A threonine in a surface loop of the target, a predicted kinase of the COG4639 family, sat where the starting minibinder turned from its second helix into its third. Each structure here was computed, and each effect on binding was a model's prediction rather than a measurement.

Target sequence: MNKLYVLVGIPGSGKSTWVANQRWDWSKTAVVSTDGLVEDYAKSVGKTYSEVFDEYMPTAVKLMAEQVQEARDAGKDIVWDQTSTTVASRAKKFKMLPDYQAIAVVFKTPDDEELRRRLRSRPGKVIPQRVIYQMKEHWQTPTLEEGFAEIWNT

Starting design, the first baseline for comparison: MEDEVEEAIEMMRRIKRLIRRRRRRSRSERDKQIVEELPFILILFAKNIIDSDEAEILVKSALKQ

Folding the sequences together gives this model.
Amino acid sequence: MNKLYVLVGIPGSGKSTWVANQRWDWSKTAVVSTDGLVEDYAKSVGKTYSEVFDEYMPTAVKLMAEQVQEARDAGKDIVWDQTSTTVASRAKKFKMLPDYQAIAVVFKTPDDEELRRRLRSRPGKVIPQRVIYQMKEHWQTPTLEEGFAEIWNT
Amino acid sequence: MEDEVEEAIEMMRRIKRLIRRRRRRSRSERDKQIVEELPFILILFAKNIIDSDEAEILVKSALKQ
């Protein structure tokens, strides 16, 4: 049975660092993530968020789905690199991959000072504090009752 | 898989209409603040940092303020 690693953490909680520090066998494991490609395009063409959104939203959504489908077709374990902070969000991933054994990989939220430091050090990535507050407010800690076989605390 | 993608796209189209409607009718400083937050939530979704379920929750929370 293939494994689905659902990363659970807000932006700046250390997910990408954790993924990079694991010793993955890329013949058996795929990371599902679309990195900064959309961001680079928006910057290069000097468009408004609305214009970029219209051009890239369908592409971004399709790219994520394509990565998942390719990994599944190749019979690979999947590392799902999104925030996945709610039960509803995680349940949709289980529905997409019903034959996978799910493992939660939970990332602690840094305190506000450390989080601000981490997010500021990333090029062009300032998240409004109210958006971060709302992510914390809607946070639902993973449980085995959701359907996870294991919960890993990093 | 294709159904989930279509649902996400339709969700984001609905959110775009809400942004346009609020922007046209923005009359208070609070409404202006909400309109400024929504585009940022959609940018997080466009980068696949958050999924559509998270984006919807954040947008609904912003609109309730």

That threonine, Thr83, touched binder residues Ile49, Ile50 and Glu54. The binder's first helix lay along the target's Met57, Val61 and Met96, its second ran past target residues Phe53 and Ile127 to Val131, and its third met the target's Ser89, Gln134 and His138.

## Design 1: Glu4Leu

Glu4Leu: no predicted change in binding. In the binder's first helix, glutamate and leucine both rested against the target's Met96. Leucine might seem the natural partner for methionine, but glutamate's carbon stem apparently served as well, and a few contacts elsewhere dropped away. The baseline kept Glu4.

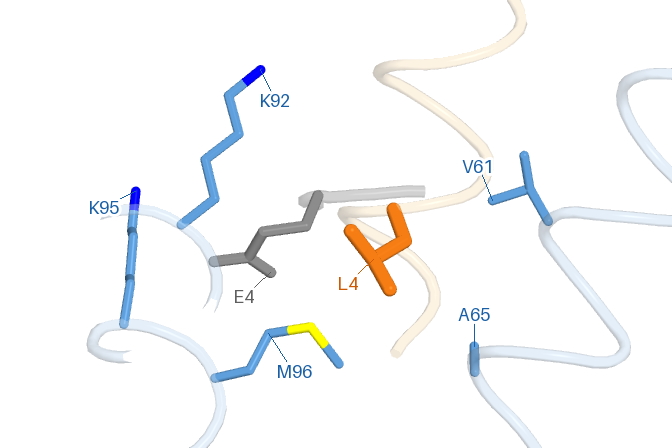
Glu4Leu near target Met96 and Lys92, with the old side chain gray, the new one orange and target residues blue. Each close-up shows one of several predicted models, with close polar atoms joined by dashes; only those that persist from model to model count as bonds in the text.

## Design 2: Glu36Tyr

When it came to Glu36Tyr, predicted binding got better. Glutamate at this second-helix position had no steady partner, whereas tyrosine lay against the target's Pro128. Aromatic rings stack well on proline, which probably explained the gain, though other contacts also shifted, with binder Glu37 now reaching target Val131. This design became the baseline.

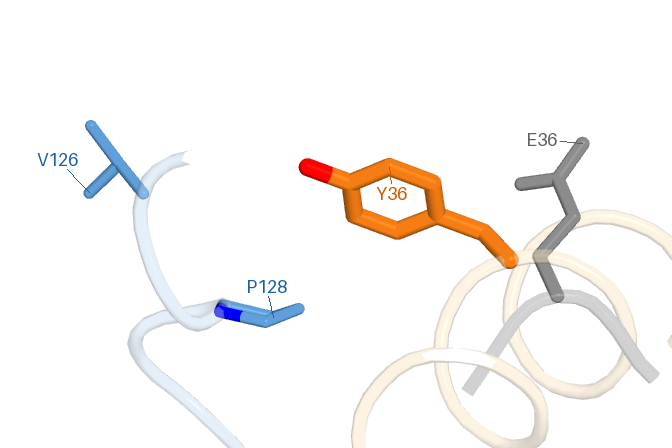
Glu36Tyr with target Val126 and Pro128.

## Design 3: Phe40Tyr

The modelled interface of Phe40Tyr was likely equal to the baseline's. One helical turn beyond binder Tyr36, phenylalanine touched the target's Lys125 and Pro128. Tyrosine kept both and added Val126 and Ile127, but its hydroxyl made no hydrogen bond to the target. The shared ring seemed to do the work, and Phe40 stayed.

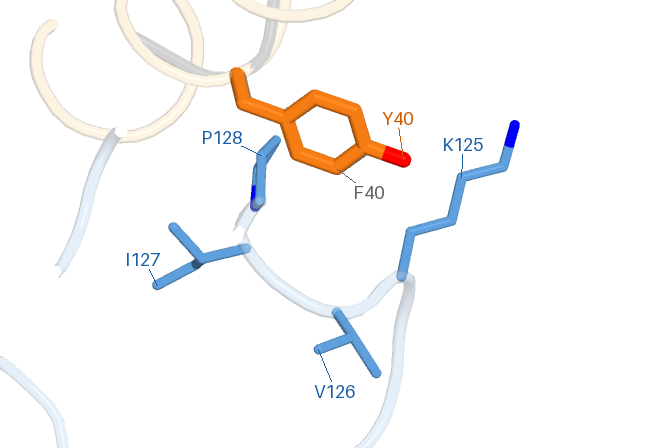
Phe40Tyr beside the target loop from Lys125 to Pro128.

## Design 4: Lys16Asn

In the Lys16Asn variant, the predicted interaction with the target was weakened. Lysine had reached from the first helix to form a salt bridge with target Asp54. The shorter, neutral asparagine hydrogen-bonded to that aspartate and touched target Phe53, while binder Arg20 picked up a salt bridge to the same aspartate. These substitutes apparently fell short of the original charge pair, and the edit was dropped.

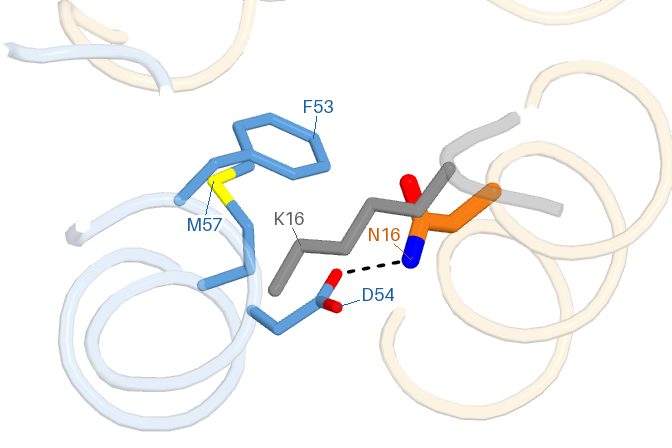
Lys16Asn with target Phe53, Asp54 and Met57.

## Design 5: Lys16Arg

Lys16Arg: computed binding about the same. Arginine preserved the salt bridge to target Asp54 and also leaned on that residue and on target Met57. Read alongside asparagine, this suggested that a long, positive side chain was what counted, with the extra surface adding little. Lys16 remained.

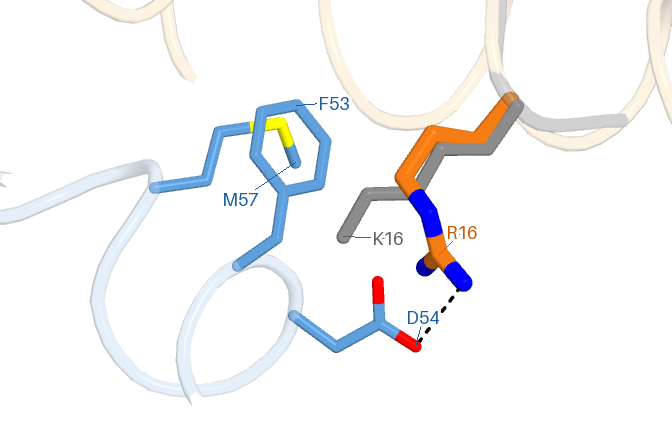
Lys16Arg facing target Asp54 and Met57.

## Design 6: Ile49Val

With Ile49Val, predicted binding stayed where it was. This residue, in the loop between the binder's second and third helices, hydrogen-bonded to target Thr83 through its backbone. Valine made the same bonds, so trimming one carbon from the branched side chain seemed to cost nothing. The baseline kept isoleucine.

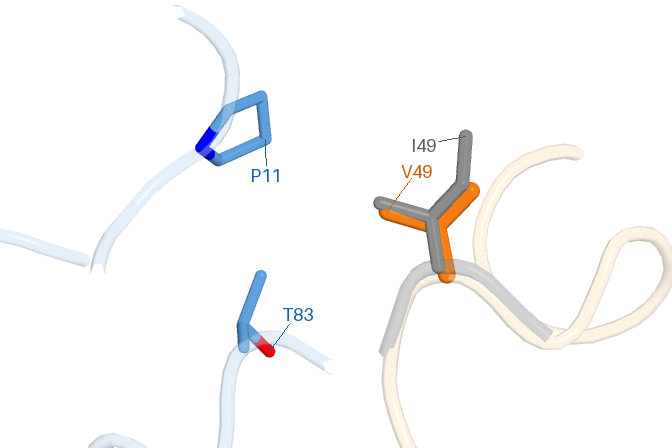
Ile49Val near target Pro11 and Thr83.

## Design 7: Glu37Asp

The modelled interface of Glu37Asp was likely far worse than the baseline's. From the second helix, glutamate had lain along the target's Arg130 and Val131 while forming a salt bridge with the arginine. Aspartate, one carbon shorter, kept the bridge but traded that packing for target Pro128, which binder Tyr36 no longer touched. Charge alone appeared insufficient without the reach, and the edit was discarded.

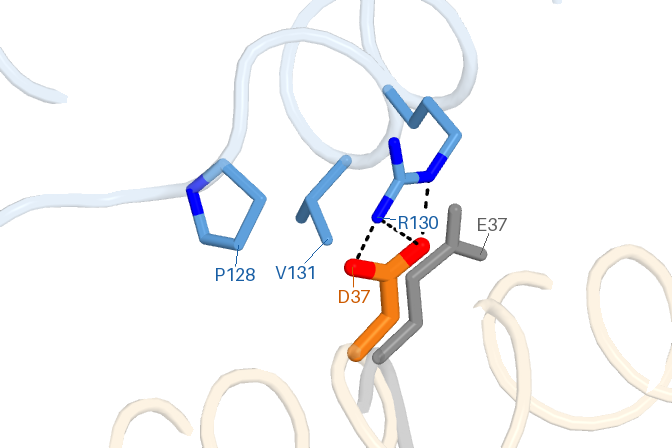
Glu37Asp among target Pro128, Arg130 and Val131.

## Design 8: Glu37Gln

In the Glu37Gln variant, the computed interaction was weakened. Glutamine matched glutamate's length and still lay against target Arg130 and Val131, but being neutral it lost the salt bridge. Both replacements also cost binder Ser61 its backbone hydrogen bond to that arginine. The position seemed to need both length and charge, with shortening the costlier change, so Glu37 stayed.

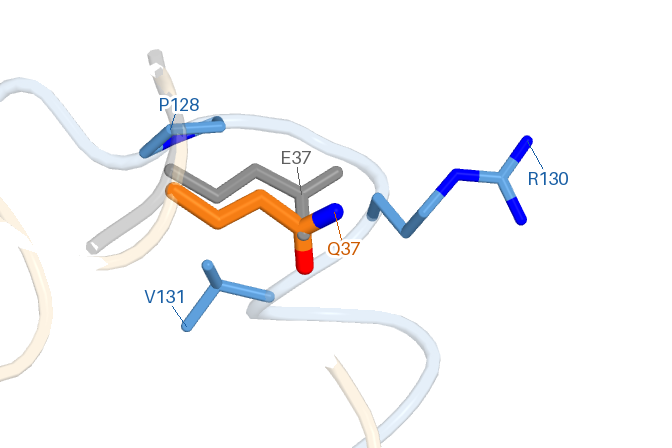
Glu37Gln beside target Arg130 and Val131.

## Design 9: Ile49His

Ile49His: a worse binder, by prediction. Histidine retained the loop's backbone bonds to target Thr83 and added packing and a hydrogen bond with target Asp35, so the contacts did not explain the decline. Since valine had been tolerated, the loop may have preferred a branched, nonpolar side chain to a polar ring. The edit was not kept.

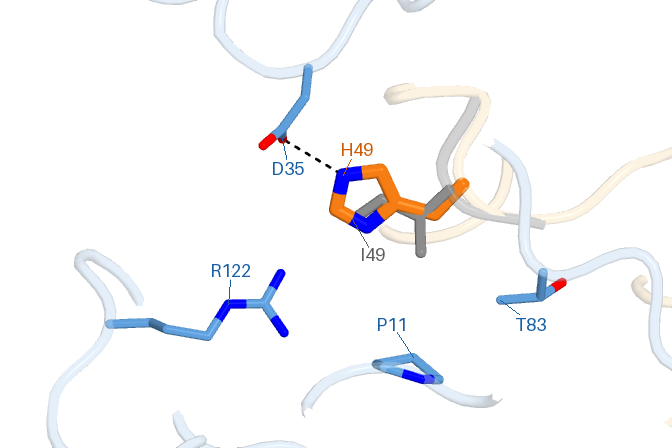
Ile49His with target Asp35, Thr83 and Arg122.

## Design 10: Ile41Met

When it came to Ile41Met, predicted binding got far worse. Both side chains met target Val131 from the second helix, but nearby, binder Tyr36 lost target Pro128 and binder Glu37 lost Val131. Long, flexible methionine may have seated this helix less well than compact isoleucine, although the contacts hardly accounted for so large a drop. Ile41 was retained.

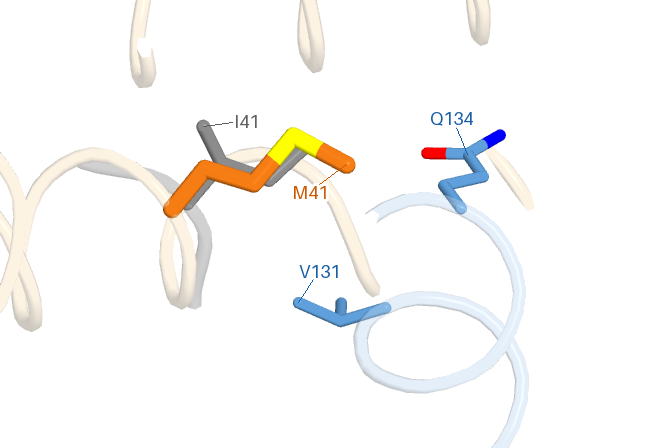
Ile41Met near target Val131 and Gln134.

## Design 11: Leu58Phe

The computed interface of Leu58Phe was likely worse than the baseline's. Leucine in the third helix nestled against target Gln134 and Met135, and phenylalanine extended to His138 as well. Meanwhile, binder residues Tyr36, Glu37 and Phe40 each lost a target contact. The larger ring may have nudged the neighboring second helix out of place, and the baseline was unchanged.

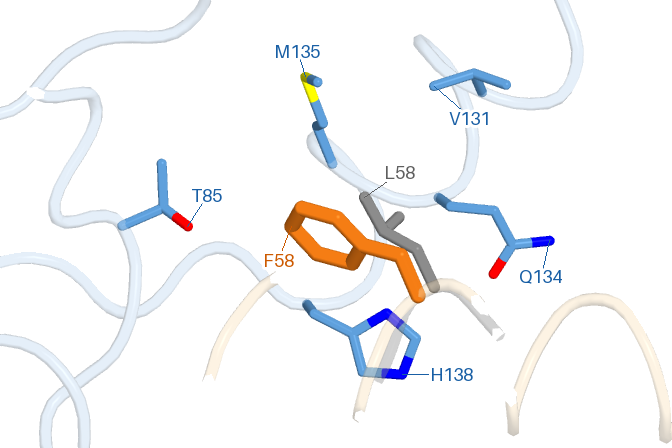
Leu58Phe against target Gln134, Met135 and His138.

## Design 12: Glu54Lys

In the Glu54Lys variant, the predicted interaction was greatly weakened. At the start of the third helix, glutamate had hydrogen-bonded to target Thr83 and Thr85 and to the backbone of target Ser84 and Thr85. With lysine, the binder could not be placed reliably, so no new contacts could be read. A carboxylate accepts hydrogen bonds from hydroxyls and backbone amides, whereas lysine's charged tip only donates them, which plausibly undid this anchor. Glu54 stayed.

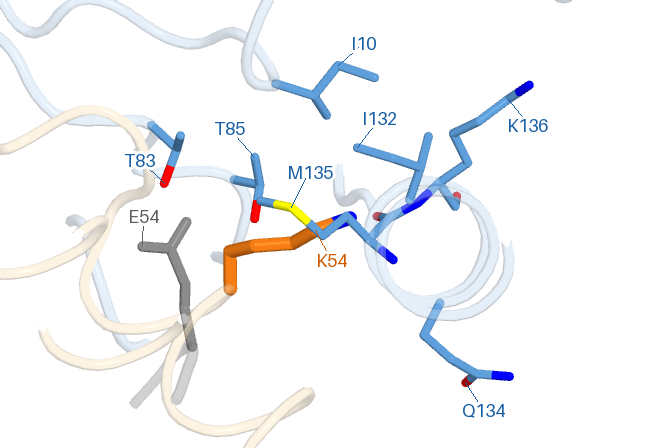
Glu54Lys, laid onto the earlier design's pose, near target Thr83, Thr85 and Met135.

## Design 13: Leu58His

Leu58His: a worse predicted binder. Histidine touched target Gln134 and Met135, as leucine had. As with phenylalanine, however, binder Glu37 lost target Val131 and binder Phe40 lost target Lys125. A polar ring and a nonpolar ring had both fared worse, pointing to leucine's shape as the likely advantage. Leu58 was kept.

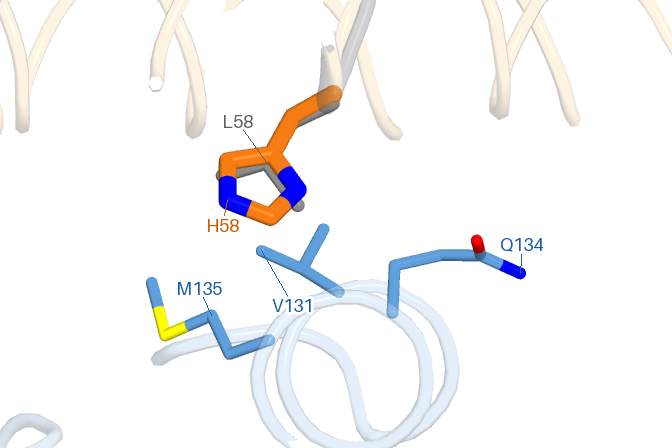
Leu58His with target Val131, Gln134 and Met135.

## Design 14: Leu44Asn

With Leu44Asn, modelled binding got far worse. Late in the second helix, leucine had made a nonpolar contact with target Ile127, which asparagine only grazed. A small amide offers little to an isoleucine and favors helices less than leucine does, and either could have contributed. Binder Ser61 also lost its backbone bond to target Arg130. The edit was set aside.

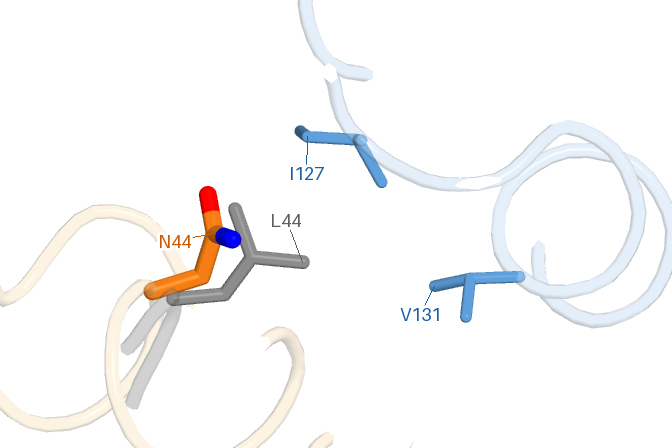
Leu44Asn near target Ile127 and Val131.

## Design 15: Ser61Ala

The predicted interface of Ser61Ala was likely better than the baseline's. Near the end of the third helix, alanine kept serine's backbone hydrogen bond to target Arg130 and its contact with target Gln134, while giving up a hydrogen bond to that glutamine. No new contact explained the gain. Alanine's stronger helix preference may have outweighed the lost bond. This design, carrying Tyr36 and Ala61, became the baseline.

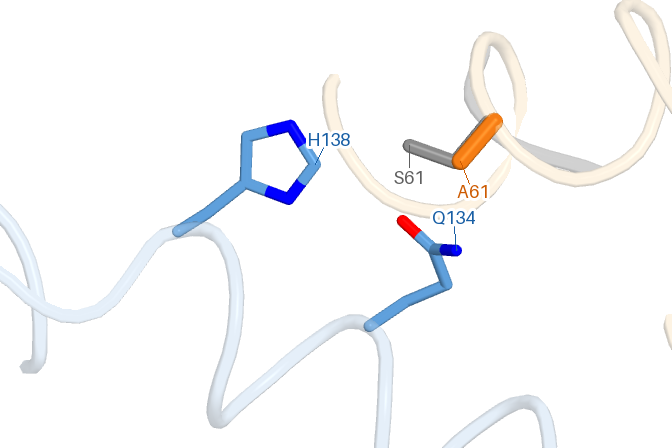
Ser61Ala beside target Gln134 and His138.

## Design 16: Ile43Arg

In the Ile43Arg variant, the computed interaction was strengthened. Isoleucine at this second-helix position had no lasting contact with the target, but the longer arginine reached the target's Tyr49. Its flat, charged end suits an aromatic ring, a plausible source of the gain, though no salt bridge appeared. Binder Lys47 also gained target Val38, while binder Phe40 lost some contacts. The edit was carried forward.

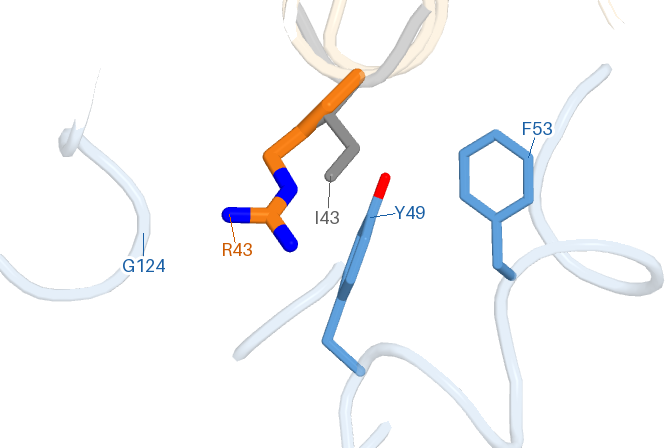
Ile43Arg with target Tyr49, Phe53 and Gly124.

## The final design

The best design overall combined Glu36Tyr, Ser61Ala and Ile43Arg. Its interface was modelled with confidence, and its predicted binding was far better than the starting design's.

Final sequence: MEDEVEEAIEMMRRIKRLIRRRRRRSRSERDKQIVYELPFILRLFAKNIIDSDEAEILVKAALKQ

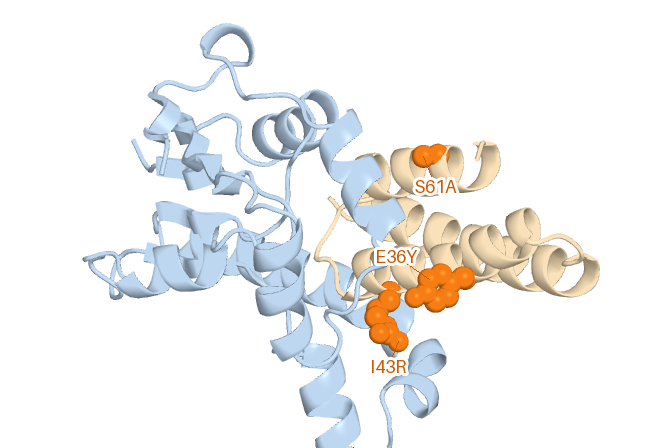
The whole final complex, with the target pale blue, the binder pale orange and the side chains that differ from the start as orange spheres.

## What the target wanted

The predictions favored an interface carried by binder Glu54, accepting hydrogen bonds from the target's Thr83 to Thr85 loop, and binder Glu37, with both the length and the charge to engage target Arg130. Around them, they favored closely fitting aliphatic side chains: binder Ile41 on target Val131, binder Leu44 on target Ile127, and binder Leu58 on target Gln134 and Met135.

Predicted gains came from tyrosine at binder position 36 against target Pro128, arginine at 43 against target Tyr49, and alanine at 61. There was some latitude at other binder positions: lysine or arginine at 16 opposite target Asp54, isoleucine or valine at 49, phenylalanine or tyrosine at 40, and glutamate or leucine at 4.

The predictions argued against reversing the binder's charge at 54, shortening or neutralizing 37, placing asparagine at 16 or 44, putting methionine at 41, and introducing rings at 49 or 58, even where those rings touched more of the target.